Substitutions in a nanobody against beta-phosphoglucomutase

The target is beta-phosphoglucomutase from the Bacteroidota/Chlorobiota group, an enzyme that interconverts beta-glucose 1-phosphate and glucose 6-phosphate.

Target sequence: MNIAILFDMDGVIVDSNPYHKLAFQAFLKQHNITLSDEELKTNVFGRTNKEIMSYIFSDDASPQQTEQWANEKEAIFRDLYKEDIKAVKGLHSFLQEIKERGIATAVGTSAPLANLDFVLDLLNIRQYFDVLVHSKDVTHGKPHPEVYLKAAAQLGVAPGNCIVIEDSLPGVQAGLNAGMKVIGITTTHTPEELQDTDLVIQDFDNLSLEKITGLF

Starting nanobody (VHH): QLQLVESGGGLVQPGGSLRLSCEASGFTVSDNIMGWYRQAPGKQRELVAFILPDDITNYADSVKGRFTISRDNAKNTVYLQMNSLRPEDTAIYYCATFSEGSSGRYGAEIYWGKGTPVTVSS

In silico complex, binder last:
């Protein structure tokens, strides 16, 4: 087992980020909170659920209360997305091809287990992943490399033989910090914004085994 | 203040063994990812081995089966046991951990020790 592919979930497996934005807006409305565009840009976009909830409600909230608010927002996301959920173009065929070639696979996500189960079950793709690492499996979030280093260790594959597929700048940096090859997918960012990656693709129809092996 | 102090390097013949030590201060090794990296002359620094807080370990293919990373939490120390050494293992070996950036940053930076040289030569 010489190569492993480590998938981010949101923006890689599913093009879900627009629905995360809608869920957050609905969550704010339910709590009668209005944020200016500047507040959103400065304090919400690109932040973890812990940071966001601390900004919105209070730094003094207990970890349990912060987790409860995050779970509310994620439940809204799952409700909004369930009838529209769709794999990124070419994902199913790609997963089948790499499974047939015996390439080790993992998911490394910042999302909670409930979201991971939601995506994998609705798309019926759970069988394609040898290891799943989610938010409760790690202490440090992206761009810290913990999620991807843990996935690699559980697969038994050296980081230098791993490829991370990511859509986000913190996620790209997590893969690079792990000493891995990184493929950027343009679901969220432009090719220019992803230029520090080893390869940029638009979707999985643009990814082949030749391109994968050529990164080494 | 974070500090990583490596020791145990030196000159050894091919097939020999060395044990590198990394004593940490300013943080707890059991709560952090700890790693050993190496840099051969004219090459980029590469990851050799790492250990997670839950004791899961991983190794570069070039050292798998020959090197073992471990830690002693009471001494706040990480070790690299290097067996069956080869000339291509010649490098400066660095202990490392990841530091998180300031609150609100999404960057992480690798914090390095000063390194300990290992030379494998007959």
């Amino acid at each position: 087992m010489n190569i492993a592919i480590l998938f981010d979930m949101d923006g890689v497996i599913v093009d879900s980020n627009p629905y995360h934005k809608l869920a957050f807006q609905a969550f704010l409305k339910q709590h009668n909170i209005t944020l200016s565009d500047e507040e959103l840009k400065t304090n919400v976009f690109g932040r973890t659920n812990k940071e966001i909830m601390s900004y919105i409600f209070s730094d003094d909230a207990s970890p349990q209360q912060t987790e409860q608010w995050a779970n509310e927002k994620e439940a809204i996301f799952r409700d909004l997305y369930k009838e529209d959920i769709k794999a990124v173009k070419g994902l199913h065929s790609f997963l089948q091809e790499i499974k047939e070639r015996g390439i080790a696979t993992a998911v490394g996500t910042s999302a909670p287990l409930a979201n991971l189960d939601f995506v994998l079950d609705l798309l019926n793709i759970r069988q394609y992943f040898d290891v799943l690492v989610h938010s409760k499996d790690v202490t440090h979030g992206k761009p810290h490399p913990e999620v991807y280093l843990k996935a690699a260790a559980q697969l038994g594959v050296a980081p230098g033989n791993c490829i991370v597929i990511e859509d986000s700048l913190p996620g790209v940096q997590a893969g690079l910090n792990a000493g891995m090859k990184v493929i950027g997918i343009t679901t969220t960012h432009t090719p220019e914004e992803l230029q520090d990656t080893d390869l940029v693709i638009q979707d999985f129809d643009n990814l082949s085994l030749e391109k994968i092996t050529g990164l080494f | 203040q974070l500090q990583l102090v490596e020791s145990g390097g030196g000159l050894v013949q091919p097939g020999g063994s060395l044990r590198l030590s990394c004593e940490a201060s300013g943080f707890t090794v059991s709560d952090n990812i700890m790693g050993w990296y190496r840099q051969a002359p004219g090459k980029q620094r590469e990851l050799v081995a790492f250990i997670l807080p839950d004791d899961i370990t991983n190794y570069a293919d070039s050292v798998k089966g020959r090197f073992t990373i471990s830690r002693d939490n009471a001494k706040n120390t990480v070790y690299l046991q290097m067996n069956s050494l080869r000339p291509e293992d010649t490098a400066i070996y660095y202990c490392a951990t990841f530091s998180e950036g300031s609150s609100g940053r999404y960057g992480a930076e690798i914090y390095w020790g000063k390194g300990t040289p290992v030379t494998v030569s007959s």

Numbering is sequential along each chain, not by an antibody scheme. The site centres on the target helix spanning Pro145 to Gln154. The loop before it supplies His140, Pro143 and His144, the loop after it supplies Val157, Pro159 and Asn161, and Asn177 joins from another helix. The starting nanobody meets this surface with its three CDR loops and part of its framework.

Structures here are computed rather than measured, as is every verdict on whether binding rises, falls or holds. Each step alters the incumbent, the best design so far, and is compared with it.

Step 1. Asp31→Asn in CDR1 and Ala108→Arg in CDR3 together make predicted affinity far lower. In the incumbent, Asp31 only grazes target His140, while Ala108 rests against target His144. The variant cannot be placed reliably, so its contacts are unknown. A long, charged arginine may fit poorly where a methyl group sat, but its effect cannot be separated from that of the asparagine. The starting design stays.

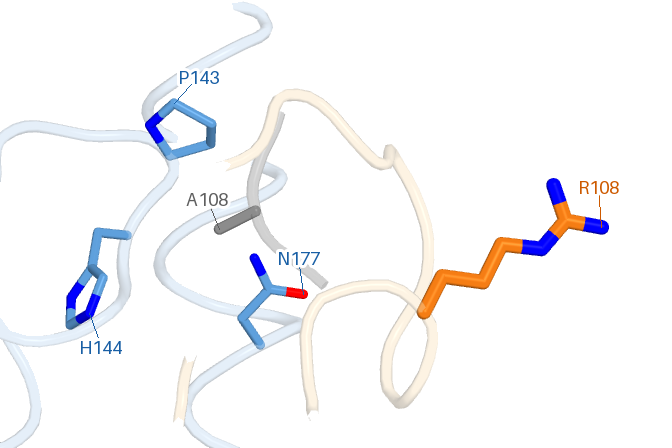
Ala108→Arg near target Pro143, His144 and Asn177, with the variant laid onto the earlier pose, the old side chain in gray, the new in orange and target residues in blue. In every panel, a dashed line is a polar contact in that particular model; only those that persist from model to model count as bonds in the text.

Step 2. With Asn32→Glu in CDR1, the design ranks about the same. Asn32 has no steady contact with the target, whereas the longer glutamate forms a hydrogen bond to target His140. A new hydrogen bond need not bring a net gain, perhaps because both partners must give up water to make it. The substitution is not adopted at this step.

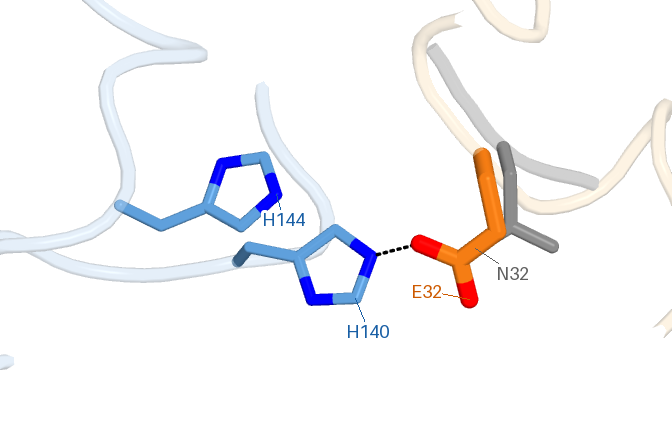
Asn32→Glu beside target His140 and His144.

Step 3. Ile33→Asp in CDR1, paired with Ile56→Tyr in CDR2, is predicted to weaken binding greatly. Ile33 lies against target His144, Glu146 and Leu149, and Ile56 just brushes target Ala153 and Gln154. No dependable pose emerges for the variant. Aspartate would replace nonpolar packing with a negative charge beside the target's glutamate, a plausible cause, although the bulky tyrosine may contribute. Both are dropped.

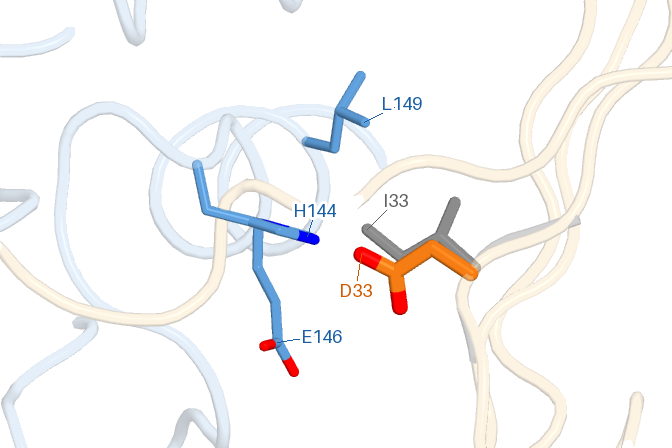
Ile33→Asp with target His144, Glu146 and Leu149, the variant overlaid on the earlier pose.

Step 4. The design carrying Phe50→Trp in CDR2 and Tyr106→Trp in CDR3 ranks far worse. Phe50 covers a hydrophobic patch formed by target Leu149, Ala153 and Pro159, while Tyr106 only skims target Pro143. The variant's placement is too uncertain to give contacts. Tryptophan's larger ring system may not fit the space that phenylalanine fills, though either substitution could be responsible. The incumbent stands.

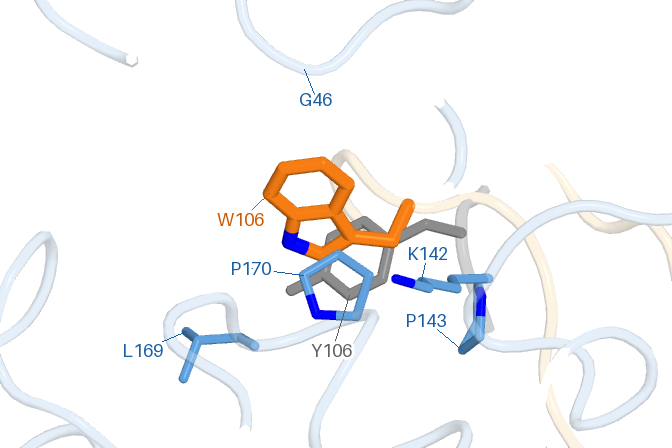
Tyr106→Trp among target Gly46, Lys142, Pro143, Leu169 and Pro170.

Step 5. After Ala108→Gly in CDR3, the nanobody is predicted to bind more weakly. Alanine touches target His144, and glycine keeps no steady contact. Because this substitution comes alone, it suggests that even a methyl group is useful here, whether through packing or by keeping the loop less flexible than glycine would. Alanine is retained.

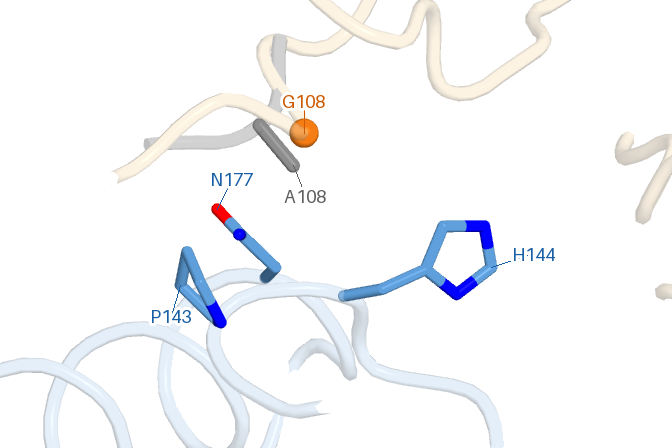
Ala108→Gly near target Pro143, His144 and Asn177.

Step 6. Ile56→Lys in CDR2 and Glu100→Pro in CDR3 give a design that ranks lower. Lys56 settles against target Gln154, which isoleucine hardly reached, and Pro100 lies on target His140 as glutamate did. The nanobody's Tyr106 also gains contact with target Gln173. These contacts do not explain the decline, and neither substitution is kept.

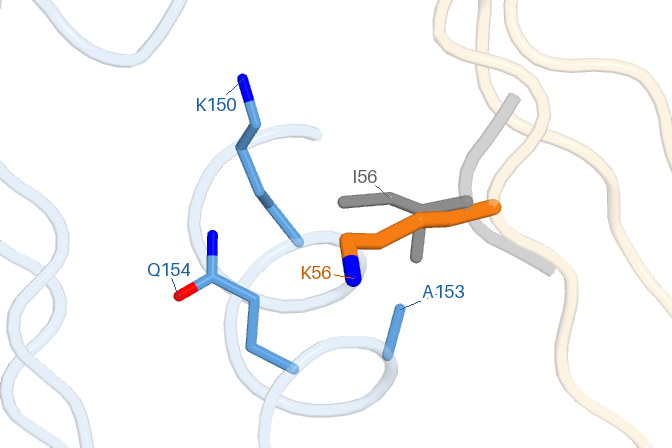
Ile56→Lys beside target Lys150, Ala153 and Gln154.

Step 7. With Leu52→Asp in CDR2 and Ile110→Gln in CDR3, predicted affinity is far lower. Leu52 leans on target Lys150, and Ile110 has only glancing contact with target Asn177. The variant finds no convincing pose. An acid beside a lysine may look attractive, but that lysine already has a salt bridge with the nanobody's Asp54, and its hydrocarbon stem may be better served by leucine. This remains an inference, since position 110 changes too. The pair is discarded.

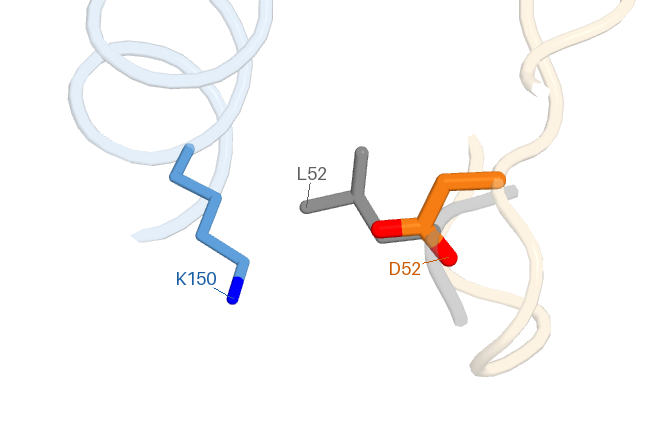
Leu52→Asp next to target Lys150.

Step 8. The adjacent CDR3 substitutions Arg105→Ile and Tyr106→Glu are predicted to weaken binding sharply. Arg105 just reaches target Arg47, and Tyr106 just reaches target Pro143. The variant has no trustworthy pose, and such slight original contacts do not account for so large a loss. The shift toward negative charge or an altered loop shape might be involved. The incumbent is unchanged.

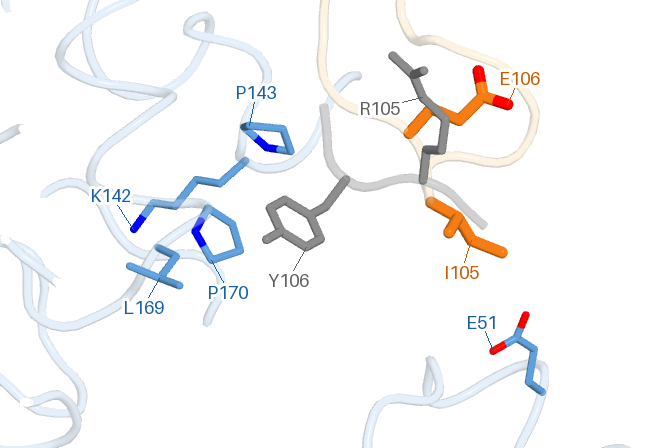
Tyr106→Glu and Arg105→Ile with target Glu51, Lys142, Pro143, Leu169 and Pro170.

Step 9. Tyr106→Phe and Ala108→Trp, both in CDR3, leave predicted affinity about level. Phe106 now lies against target Arg47, and Trp108 spreads over target His140, Pro143 and His144, where alanine met only His144. Meanwhile the nanobody's Phe98 loses its own contact with that histidine. The tryptophan may be taking surface from a neighbour, so that gains and losses cancel. Neither substitution is carried forward.

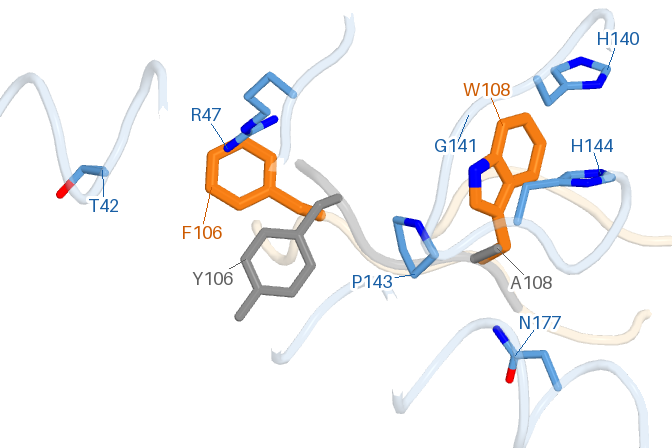
Ala108→Trp and Tyr106→Phe with target Thr42, Arg47, His140, Gly141, Pro143, His144 and Asn177.

Step 10. Ile33→Val in CDR1 is predicted to strengthen binding. Valine, one carbon smaller, keeps contact with target His144 and Glu146 but no longer packs against Leu149. Elsewhere on the nanobody, Asp31 gains a backbone hydrogen bond to target His140, Ile56 meets target Lys150 and Tyr106 meets target Leu169. In exchange, Asn58 loses its hydrogen bond to the backbone of target Ala152, and Ala108 leaves target His144. The smaller, still nonpolar side chain seems to let the whole interface settle differently. This variant becomes the incumbent.

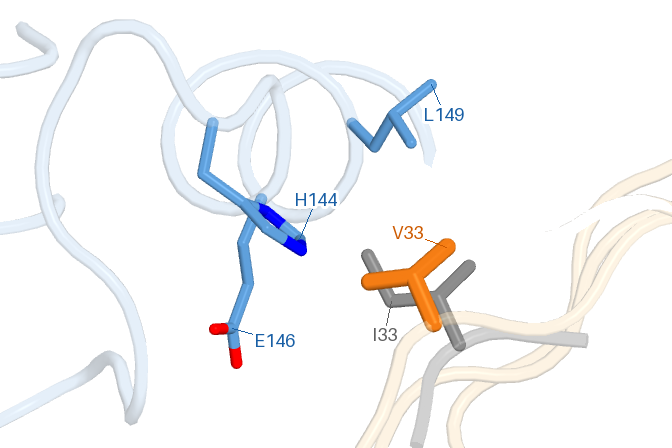
Ile33→Val with target His144, Glu146 and Leu149.

Step 11. Adding Tyr106→Ser and Ala108→Leu in CDR3 yields a design that ranks higher. In the incumbent, Tyr106 lies across target Leu169, Pro170 and Gln173, and Ala108 touches target Pro143. Serine makes no steady contact, while leucine spans both Pro143 and His144. The backbone hydrogen bond between the nanobody's Asp31 and target His140 disappears. Leucine plausibly fills this spot without displacing the nanobody's Phe98, although removing the tyrosine could also help. Both substitutions are carried forward.

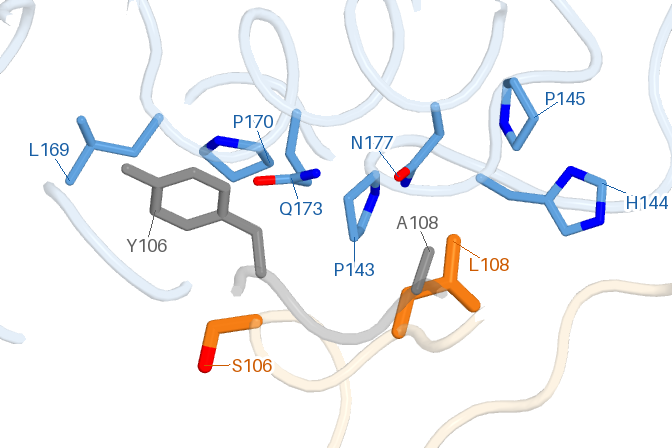
Ala108→Leu and Tyr106→Ser with target Pro143, His144, Pro145, Leu169, Pro170, Gln173 and Asn177.

Step 12. With Phe50→Ala in CDR2 and Phe98→Lys in CDR3, the nanobody is predicted to bind far more weakly. Phe50 covers target Leu149, Ala153 and Pro159, and Phe98 covers target His144, Pro145 and Asn177. Without these rings, the modelled nanobody moves to a different surface. There Ala50 grazes target Tyr19 and Asp84, while Lys98 lies against target Leu80, hydrogen-bonds to its backbone and forms a salt bridge with target Asp84. The move suggests that one or both rings anchor the original pose. The incumbent keeps them.

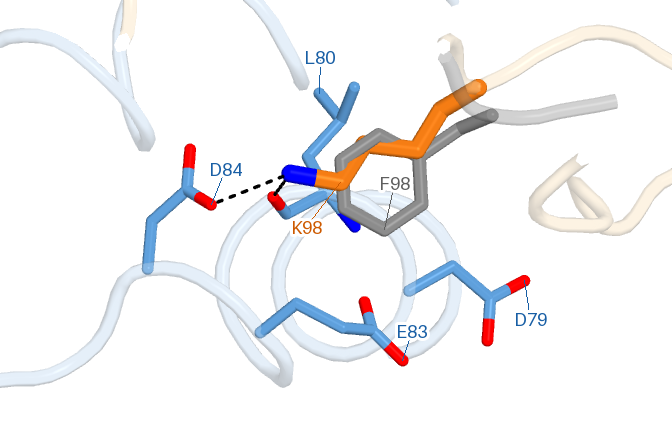
Phe98→Lys near target Asp79, Leu80, Glu83 and Asp84, with the old binder laid onto the new pose.

Step 13. Asn58→Met in CDR2 ranks worse. Asparagine both touches target Ala153 and hydrogen-bonds to the backbone of target Val157. Methionine spreads across target Ala153, Val157 and Ala158 but lacks that bond, while the nanobody's Asp31 regains its backbone bond to target His140. An exposed stretch of target backbone probably suits a polar partner better than extra nonpolar surface. Asn58 stays.

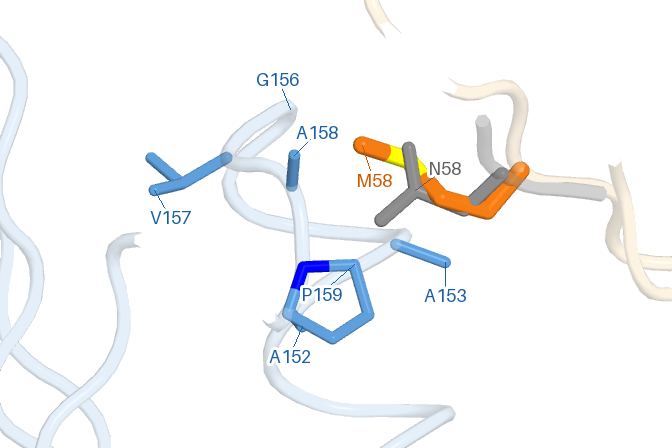
Asn58→Met with target Ala152, Ala153, Gly156, Val157, Ala158 and Pro159.

Step 14. Phe50→Tyr in CDR2 and Leu108→Gln in CDR3 make predicted affinity much lower. Phe50 sits on the hydrophobic patch around target Leu149, and Leu108 on target Pro143 and His144. The variant cannot be positioned with confidence. Each substitution brings a polar group into a packing contact, where it may lose water without finding a partner, but their shares of the loss are unknown. Both are set aside.

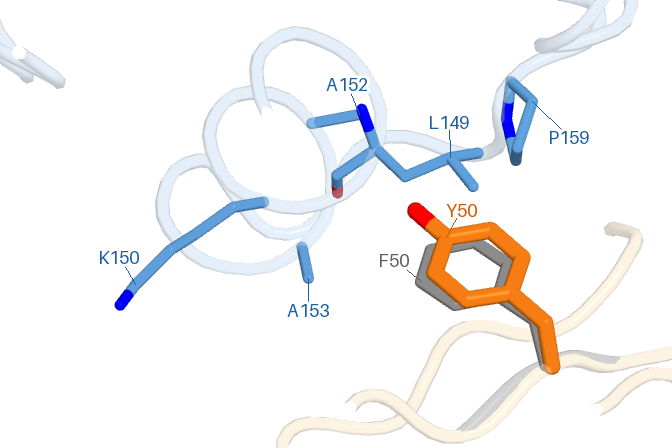
Phe50→Tyr with target Leu149, Lys150, Ala152, Ala153 and Pro159, the variant superimposed on the earlier pose.

Step 15. With Asn32→Glu in CDR1 and Asp55→Gly in CDR2, the nanobody is predicted to bind more tightly. Glu32 hydrogen-bonds to target His140, which asparagine only brushed, and the neighbouring Asp31 recovers its backbone bond to the same histidine. Position 55 has no steady target contact before or after, though glycine might ease the CDR2 turn. Asn32→Glu alone was neutral in step 2, so the gain may come from the glycine, the pairing or the substitutions adopted since. Both are kept.

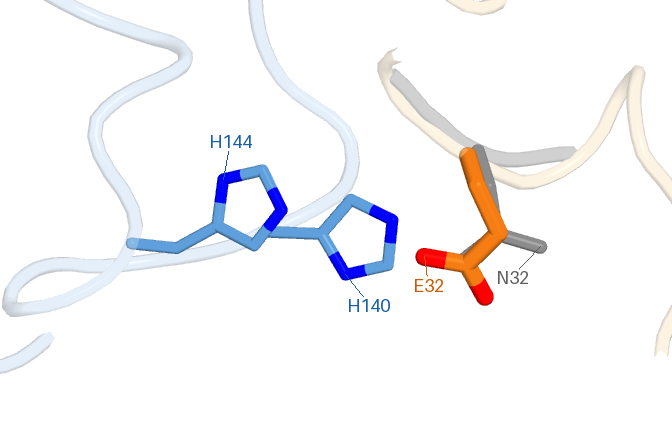
Asn32→Glu with target His140 and His144.

The best design overall is the product of step 15, carrying Asn32→Glu, Ile33→Val, Asp55→Gly, Tyr106→Ser and Ala108→Leu. It ranks far higher than the starting nanobody, and its interface is predicted with confidence.

Final sequence: QLQLVESGGGLVQPGGSLRLSCEASGFTVSDEVMGWYRQAPGKQRELVAFILPDGITNYADSVKGRFTISRDNAKNTVYLQMNSLRPEDTAIYYCATFSEGSSGRSGLEIYWGKGTPVTVSS

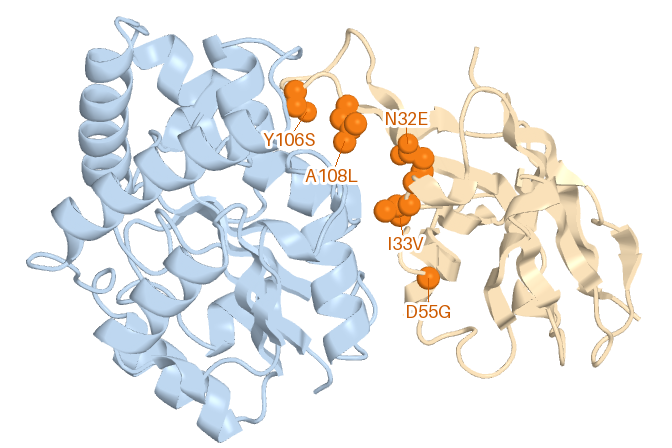
The whole final complex, with the target in pale blue, the nanobody in pale orange and side chains that differ from the start as orange spheres.

Against this target, the predictions favor a nonpolar core of carefully sized side chains. The nanobody's Phe50 covers target Leu149, Ala153 and Pro159, its Phe98 covers target His144, Pro145 and Asn177, and its Leu52 lies on target Lys150. Every variant altering these residues ranks far lower, though none changes one alone. Valine is preferred to isoleucine at nanobody position 33. At position 108, a medium nonpolar side chain such as leucine appears to suit target Pro143 and His144, at least alongside serine at 106.

Around that core, the predictions favor specific polar partners from the nanobody: Asp31 and Glu32 at target His140, Asp54 at target Lys150, Asn58 at the backbone of target Val157, and Asp61 at target Asn161. They disfavor glycine at nanobody position 108 and trading the hydrogen bond at 58 for methionine's packing. Less directly, the paired substitutions argue against resizing the ring at 50, placing charged or polar groups in the nonpolar core, or making positions 105 and 106 more negative.